# Reading an antibody interface with ArsR, mutation by mutation

The starting design was an antibody Fv that used both chains to sit against the regulatory protein ArsR. All structures and binding outcomes here were computed, and none was tested experimentally.

Target: MEQVNAILALAALAQSTRLETFRLLVRHEPDGLPAGDIARALAVPHNTMSTHLNILARAGLVSSERRSRLIVYRADVSRLRDLTLFLVQDCCGGNADLCAPLVEALNPCRSSEKVAP

Starting design: VH: QVQLVQSGAEVKKPGASVKVSCKAFGYTFTSEFMHWVRQAPGQGLEWVGWIWPVSGITRYAQKFQGRVTMTRDTSISTAYMELSRLRSDDTAVYYCARIGYSDSGALDSWGQGTMVTVSS VL: DIQMTQSPSSVSASVGDRVTIACQASQYIDNYLNWYQQRPGKAPQLLIYASDDLESGVPSRFSGSGSGTDFTLTINSLQPEDFATYYCQQDYATLATFGGGTKLEIK

Antibody residues carry H: (heavy) or L: (light) and are numbered sequentially along each chain. Unprefixed residues belong to ArsR.

The interface centred on helical Arg40, which formed a salt bridge with L:Asp91 and was surrounded by H:Phe33, H:Trp50, H:Ile99 and L:Thr94. On one flank, H:Trp52 lay against Leu24, His28, Leu33 and Ala41. Elsewhere, light-chain tyrosines met Pro45, His46 and Asn47, while CDR-H3 reached Arg69 and Leu70.

## 1. L:Tyr49, L:Tyr92 and L:Thr94

Mutating L: tyrosine 49 to isoleucine, L: tyrosine 92 to leucine and L: threonine 94 to valine was expected to hurt badly. No reliable pose emerged. The aliphatic replacements could not supply the tyrosines' hydrogen bonds to Arg69 and Asn47, but no single mutation could be blamed.

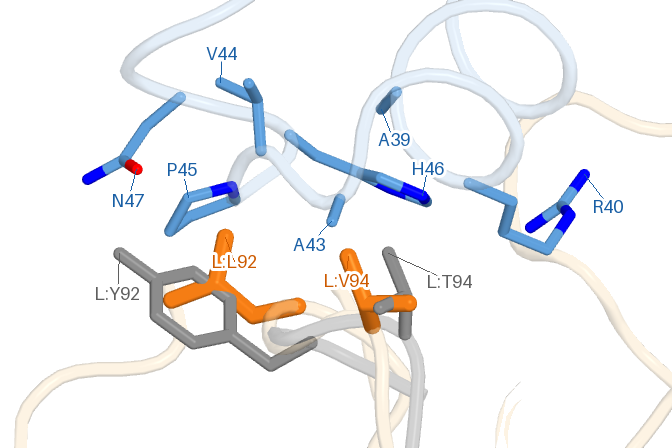
L: threonine 94 to valine and L: tyrosine 92 to leucine near Arg40, Pro45 and Asn47, with old side chains gray, new ones orange and target residues blue. Each close-up shows one of several predicted models, with close polar atoms joined by dashes; only those that persist from model to model count as bonds in the text.

## 2. L:Thr94

Alone, L: threonine 94 to aspartate was expected to hurt severely. Threonine had rested against Arg40, yet offering that arginine a negative charge left no dependable pose. Perhaps a carboxylate could not be accommodated there.

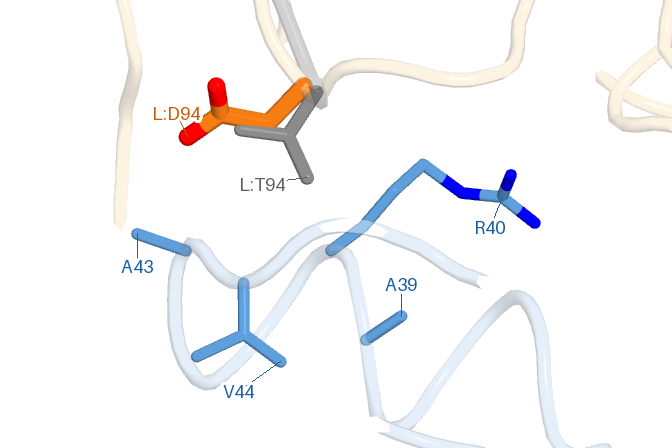
L: threonine 94 to aspartate beside Ala39, Arg40, Ala43 and Val44.

## 3. L:Tyr32

In CDR-L1, L: tyrosine 32 to threonine was expected to hurt greatly. The ring had leaned on His46, which a short side chain would probably struggle to reach, though the variant could not be placed reliably enough to check.

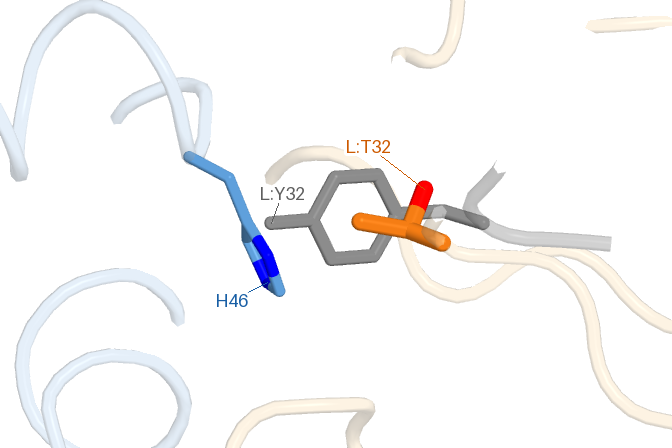
L: tyrosine 32 to threonine beside His46.

## 4. L:Thr94

Changing L: threonine 94 to glycine was expected to help greatly, and this variant became the incumbent, the design carried forward. Glycine only grazed Arg40 and Ala43, but H:Ile57 now met Ala41, L:Tyr92 met His46 and L:Ala93 met Pro45. Less bulk or a more permissive backbone may have let the surrounding loops settle closer.

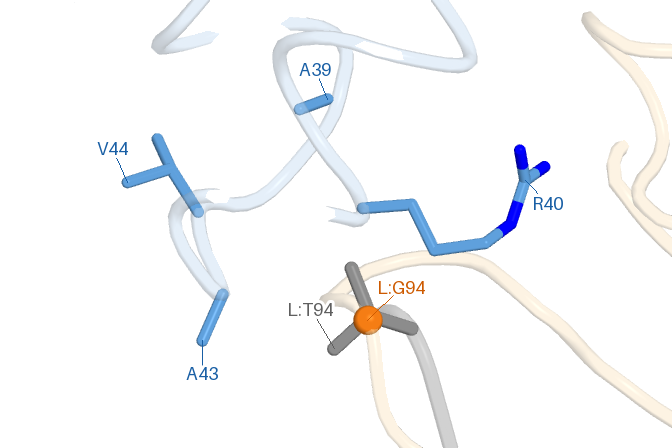
L: threonine 94 to glycine near Arg40 and Ala43.

## 5. H:Ser55

The CDR-H2 mutation H: serine 55 to glutamate was expected to help, and it joined the incumbent. Serine had made no lasting contact. Glutamate lay against Leu24, formed a salt bridge with Arg27 and hydrogen-bonded to His28, suggesting that both its length and its charge suited this helix.

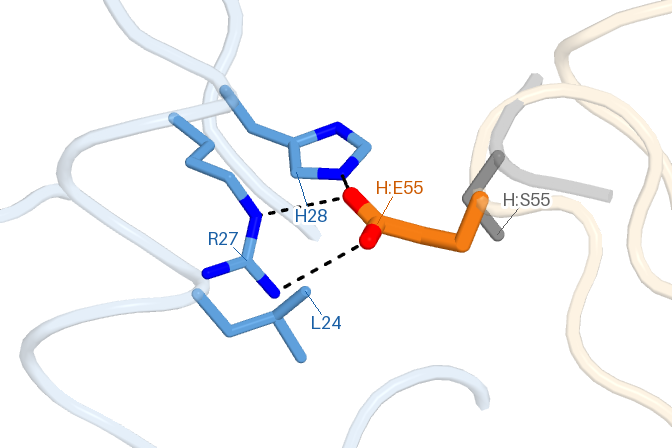
H: serine 55 to glutamate with Leu24, Arg27 and His28.

## 6. H:Trp52, H:Val54 and L:Tyr92

Together, H: tryptophan 52 to methionine, H: valine 54 to leucine and L: tyrosine 92 to glutamine were expected to make little difference, so the incumbent stayed. Methionine kept Leu33 and Ala41 but lost Leu24 and His28, while leucine preserved valine's contact with His28. Glutamine exchanged the Pro45 and Asn47 contacts for a hydrogen bond to the His46 backbone. New hydrogen bonds from CDR-H3 may have offset the losses.

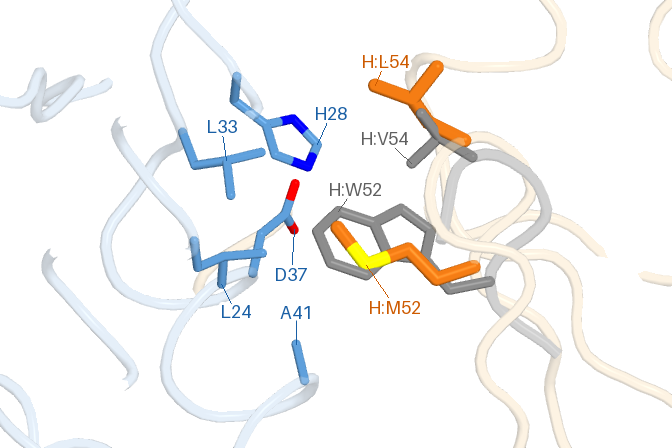
H: tryptophan 52 to methionine and H: valine 54 to leucine near Leu24, His28, Leu33 and Ala41.

## 7. H:Trp52, L:Asp91 and L:Tyr92

A variant combining H: tryptophan 52 to lysine, L: aspartate 91 to tyrosine and L: tyrosine 92 to tryptophan was expected to hurt severely. It removed Arg40's salt-bridge partner and put a charge where a ring had covered a largely nonpolar patch. Either could have mattered, but there was no trustworthy pose to inspect.

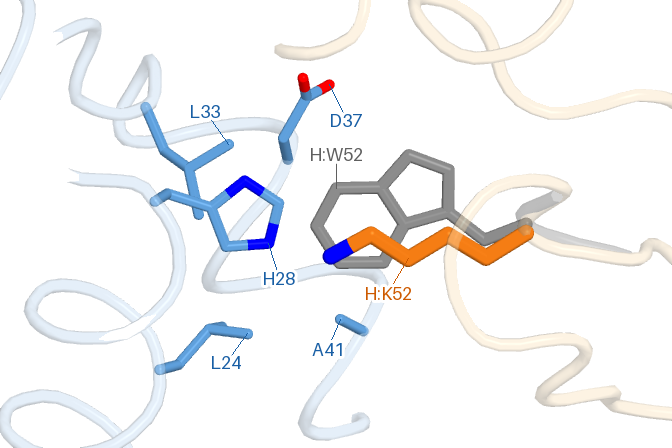
H: tryptophan 52 to lysine, laid onto the earlier design's pose, near Leu24, His28, Leu33 and Ala41.

## 8. L:Ala93

No real change was expected from L: alanine 93 to threonine, and the incumbent stood. Both side chains touched Pro45, and the added hydroxyl found no new target partner.

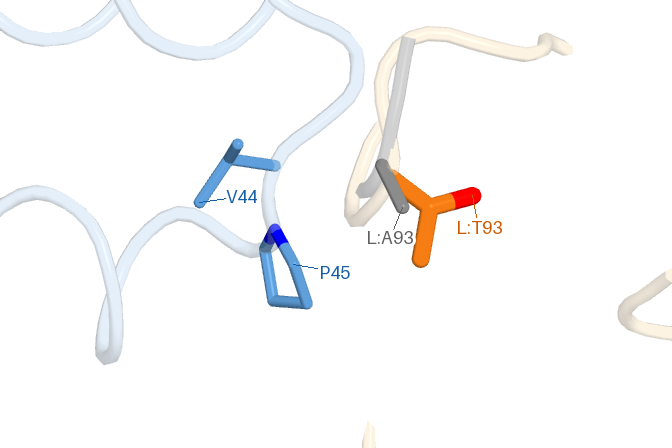
L: alanine 93 to threonine beside Val44 and Pro45.

## 9. H:Glu55

Switching H: glutamate 55 to glutamine was expected to hurt. The His28 hydrogen bond survived, but the Arg27 salt bridge and Leu24 contact disappeared. Because these side chains are nearly the same size, the comparison pointed to charge as the useful feature.

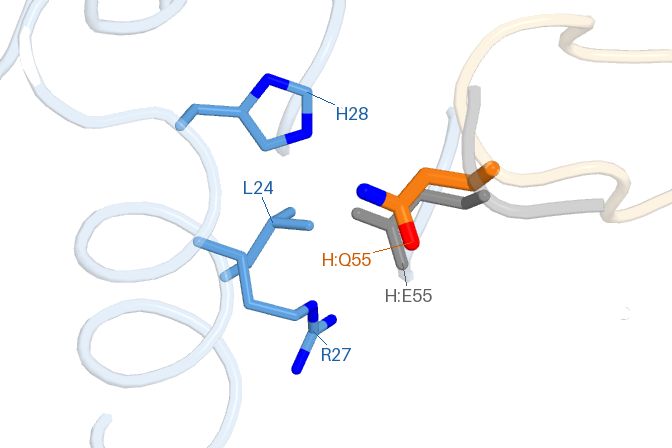
H: glutamate 55 to glutamine with Leu24, Arg27 and His28.

## 10. H:Ser104, L:Tyr32 and L:Tyr92

The combination of H: serine 104 to methionine, L: tyrosine 32 to glutamate and L: tyrosine 92 to leucine was expected to hurt badly. None of the new residues held a steady contact, whereas the tyrosines had covered Pro45 through Asn47. The antibody also moved, breaking the L:Asp91 salt bridge to Arg40 and the H:Ser102 hydrogen bond to Asp37.

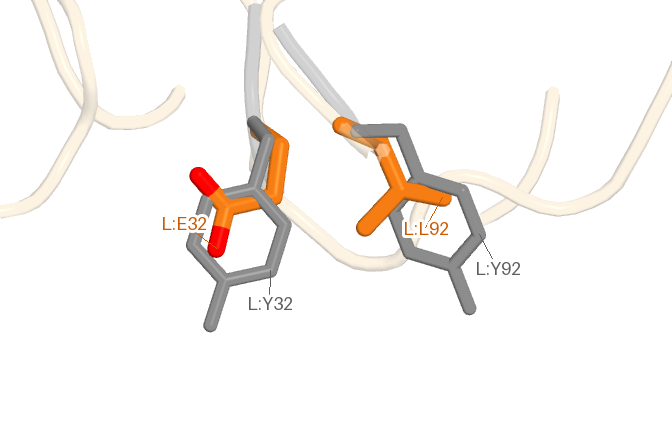
L: tyrosine 92 to leucine and L: tyrosine 32 to glutamate, with the old binder laid onto the new pose and no target residue near enough to draw.

## 11. H:Glu32, L:Tyr92 and L:Ala93

Mutating H: glutamate 32 to histidine, L: tyrosine 92 to aspartate and L: alanine 93 to threonine was expected to help, and all three entered the incumbent. L:Asp92 gave up the Asn47 hydrogen bond but touched Pro45 and His46 and bonded to the His46 backbone. L:Thr93 stayed on Pro45, and H:His32, like its predecessor, had no stable target contact.

CDR-H3 contacts changed too: H:Ser102 released Pro34, Asp37 and Arg40, while H:Asp103 engaged Gly36 and Arg40 and H:Tyr101 met Leu70. The gain could not be assigned to one mutation.

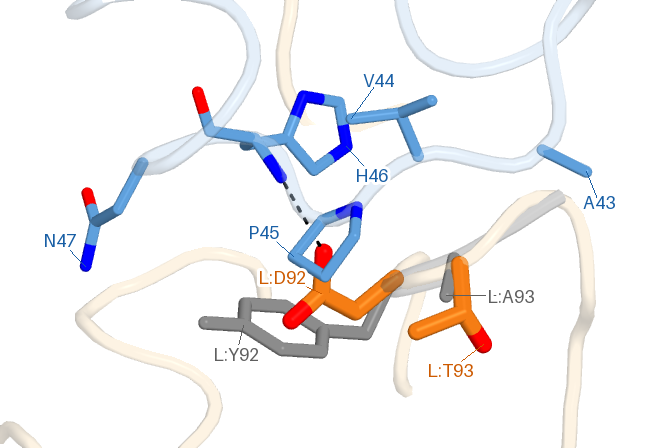
L: tyrosine 92 to aspartate and L: alanine 93 to threonine near Pro45, His46 and Asn47.

## 12. H:Ser102

With H: serine 102 to aspartate, predicted binding was essentially unchanged, and the mutation was not kept. Serine had only brushed Leu70. Aspartate reached Arg69, but H:Tyr101 lost Leu70, possibly an even trade.

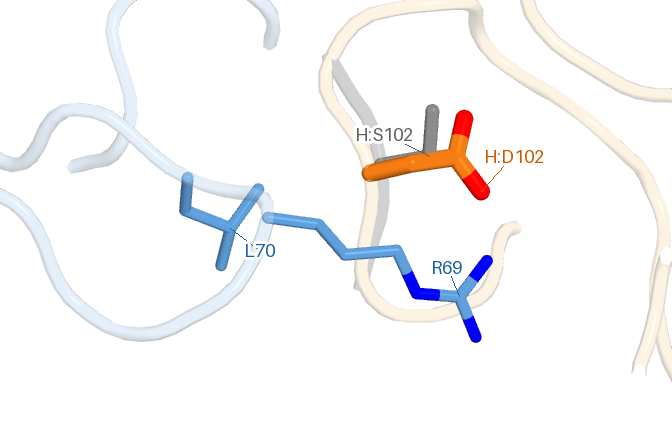
H: serine 102 to aspartate beside Arg69 and Leu70.

## 13. H:Trp52, H:Tyr101 and L:Ser51

Taken together, H: tryptophan 52 to leucine, H: tyrosine 101 to aspartate and L: serine 51 to alanine were expected to hurt. Leucine left the tryptophan's patch uncovered, and H:Val54 lost His28. H:Asp101 traded Leu70 packing for a backbone hydrogen bond to Arg69, while the light-chain position had no steady contact before or after.

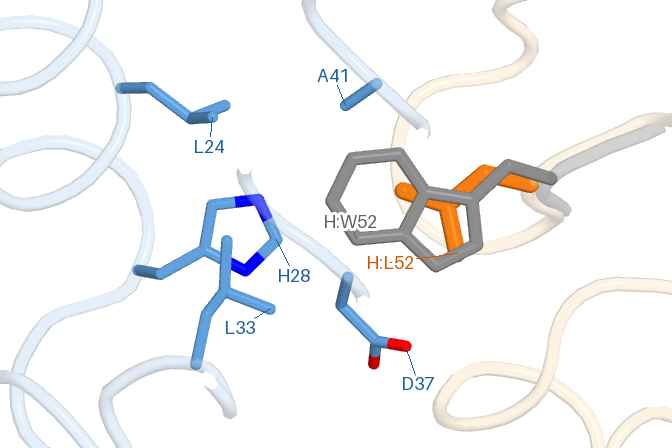
H: tryptophan 52 to leucine near Leu24, His28, Leu33 and Ala41.

## 14. H:Trp52

On its own, H: tryptophan 52 to leucine was expected to hurt. Contacts with Leu24, His28, Leu33 and Ala41 vanished, so this mutation could have accounted for the previous result. Branched leucine apparently lacked the reach of the indole, which flexible methionine had partly matched.

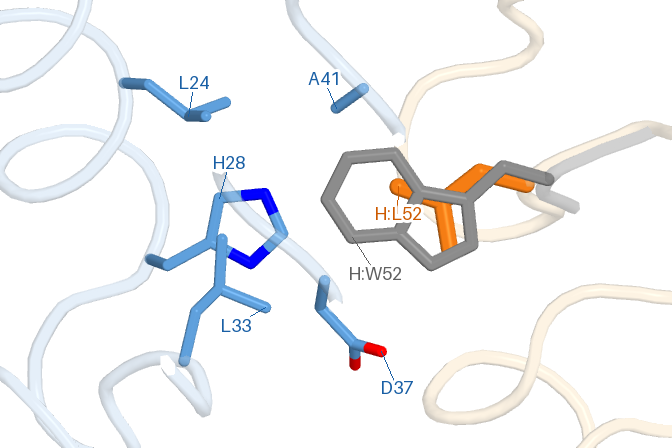
H: tryptophan 52 to leucine with Leu24, His28, Leu33, Asp37 and Ala41.

## 15. H:Gly105

Changing H: glycine 105 to arginine was expected to hurt severely. Both residues merely skimmed Arg40, but nearby H:Asp103 lost its hold on Gly36 and Arg40. A bulky cation beside the target's arginine probably disturbed the loop.

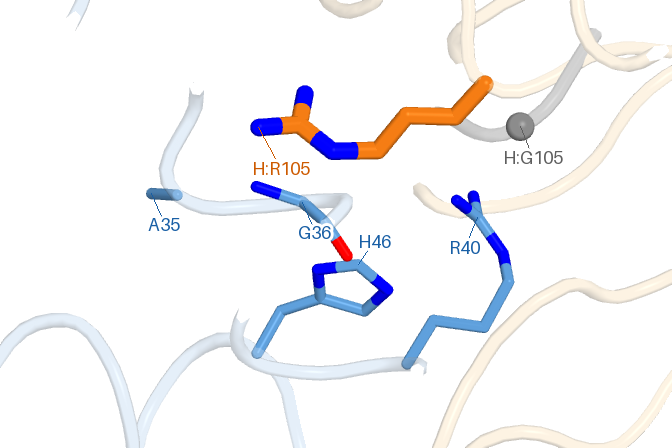
H: glycine 105 to arginine near Ala35, Gly36, Arg40 and His46.

## 16. H:Trp50, L:Asp92 and L:Thr93

This variant carried H: tryptophan 50 to glutamine, L: aspartate 92 to glutamine and L: threonine 93 to tryptophan, and was expected to hurt. L:Gln92 added hydrogen bonds to His46 and Asn47, and L:Trp93 retained Pro45. However, H:Gln50 scarcely reached Arg40, and H:Tyr101 lost Leu70. The lost packing may have outweighed the extra hydrogen bonds.

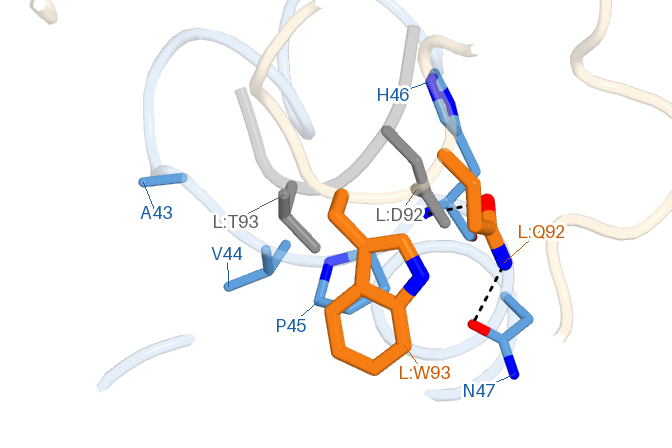
L: aspartate 92 to glutamine and L: threonine 93 to tryptophan near Pro45, His46 and Asn47.

## 17. H:Ser102, L:Tyr32 and L:Asp91

Combining H: serine 102 to glutamate, L: tyrosine 32 to leucine and L: aspartate 91 to threonine was expected to hurt badly. Leucine still touched His46, but threonine lost the Arg40 salt bridge and the His46 hydrogen bonds. In a shifted pose, glutamate gained contacts yet sat close to the like charge of Asp37. Poorer electrostatics was a plausible cause, though no mutation was isolated.

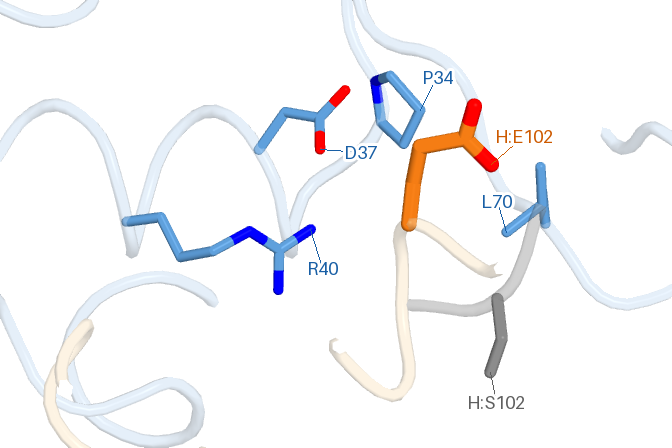
H: serine 102 to glutamate near Pro34, Asp37, Arg40 and Leu70, with the old binder laid onto the new pose.

## The resulting design

Variant 11 was the best overall, with far better predicted binding than the start. It differed from the start by H:His32, H:Glu55, L:Asp92, L:Thr93 and L:Gly94.

Final design: VH: QVQLVQSGAEVKKPGASVKVSCKAFGYTFTSHFMHWVRQAPGQGLEWVGWIWPVEGITRYAQKFQGRVTMTRDTSISTAYMELSRLRSDDTAVYYCARIGYSDSGALDSWGQGTMVTVSS VL: DIQMTQSPSSVSASVGDRVTIACQASQYIDNYLNWYQQRPGKAPQLLIYASDDLESGVPSRFSGSGSGTDFTLTINSLQPEDFATYYCQQDDTGLATFGGGTKLEIK

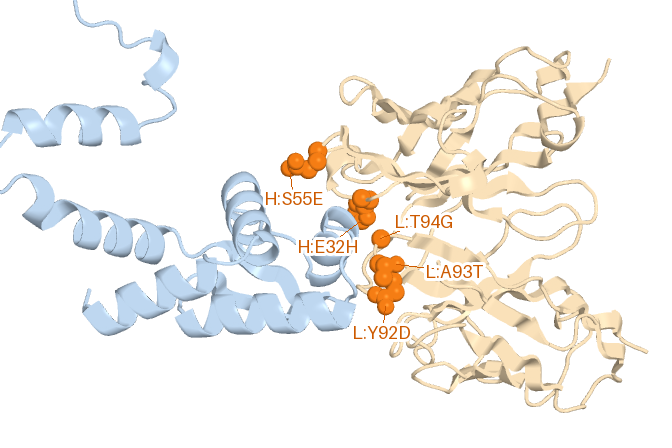
The whole final complex, with ArsR pale blue, the antibody pale orange and side chains that differ from the start as orange spheres.

The predictions favored enclosing Arg40 with the aromatic and aliphatic side chains of H:Phe33, H:Trp50 and H:Ile99, and pairing its charge with L:Asp91. On the flank around Leu24 and Arg27, they favored a broad ring at H:Trp52 and a long acid at H:Glu55, both supported by single mutations. His46 was best served by aromatic L:Tyr32, while the L:Asp92 position accepted several hydrogen-bonding side chains.

They also favored leaving room at L:Gly94 and H:Gly105. The changes to avoid were adding bulk or charge at those glycines, neutralizing H:Glu55, and cutting H:Trp52 or L:Tyr32 down to a short branched side chain. Removing Arg40's acidic partner also looked costly, although that was seen only alongside other mutations.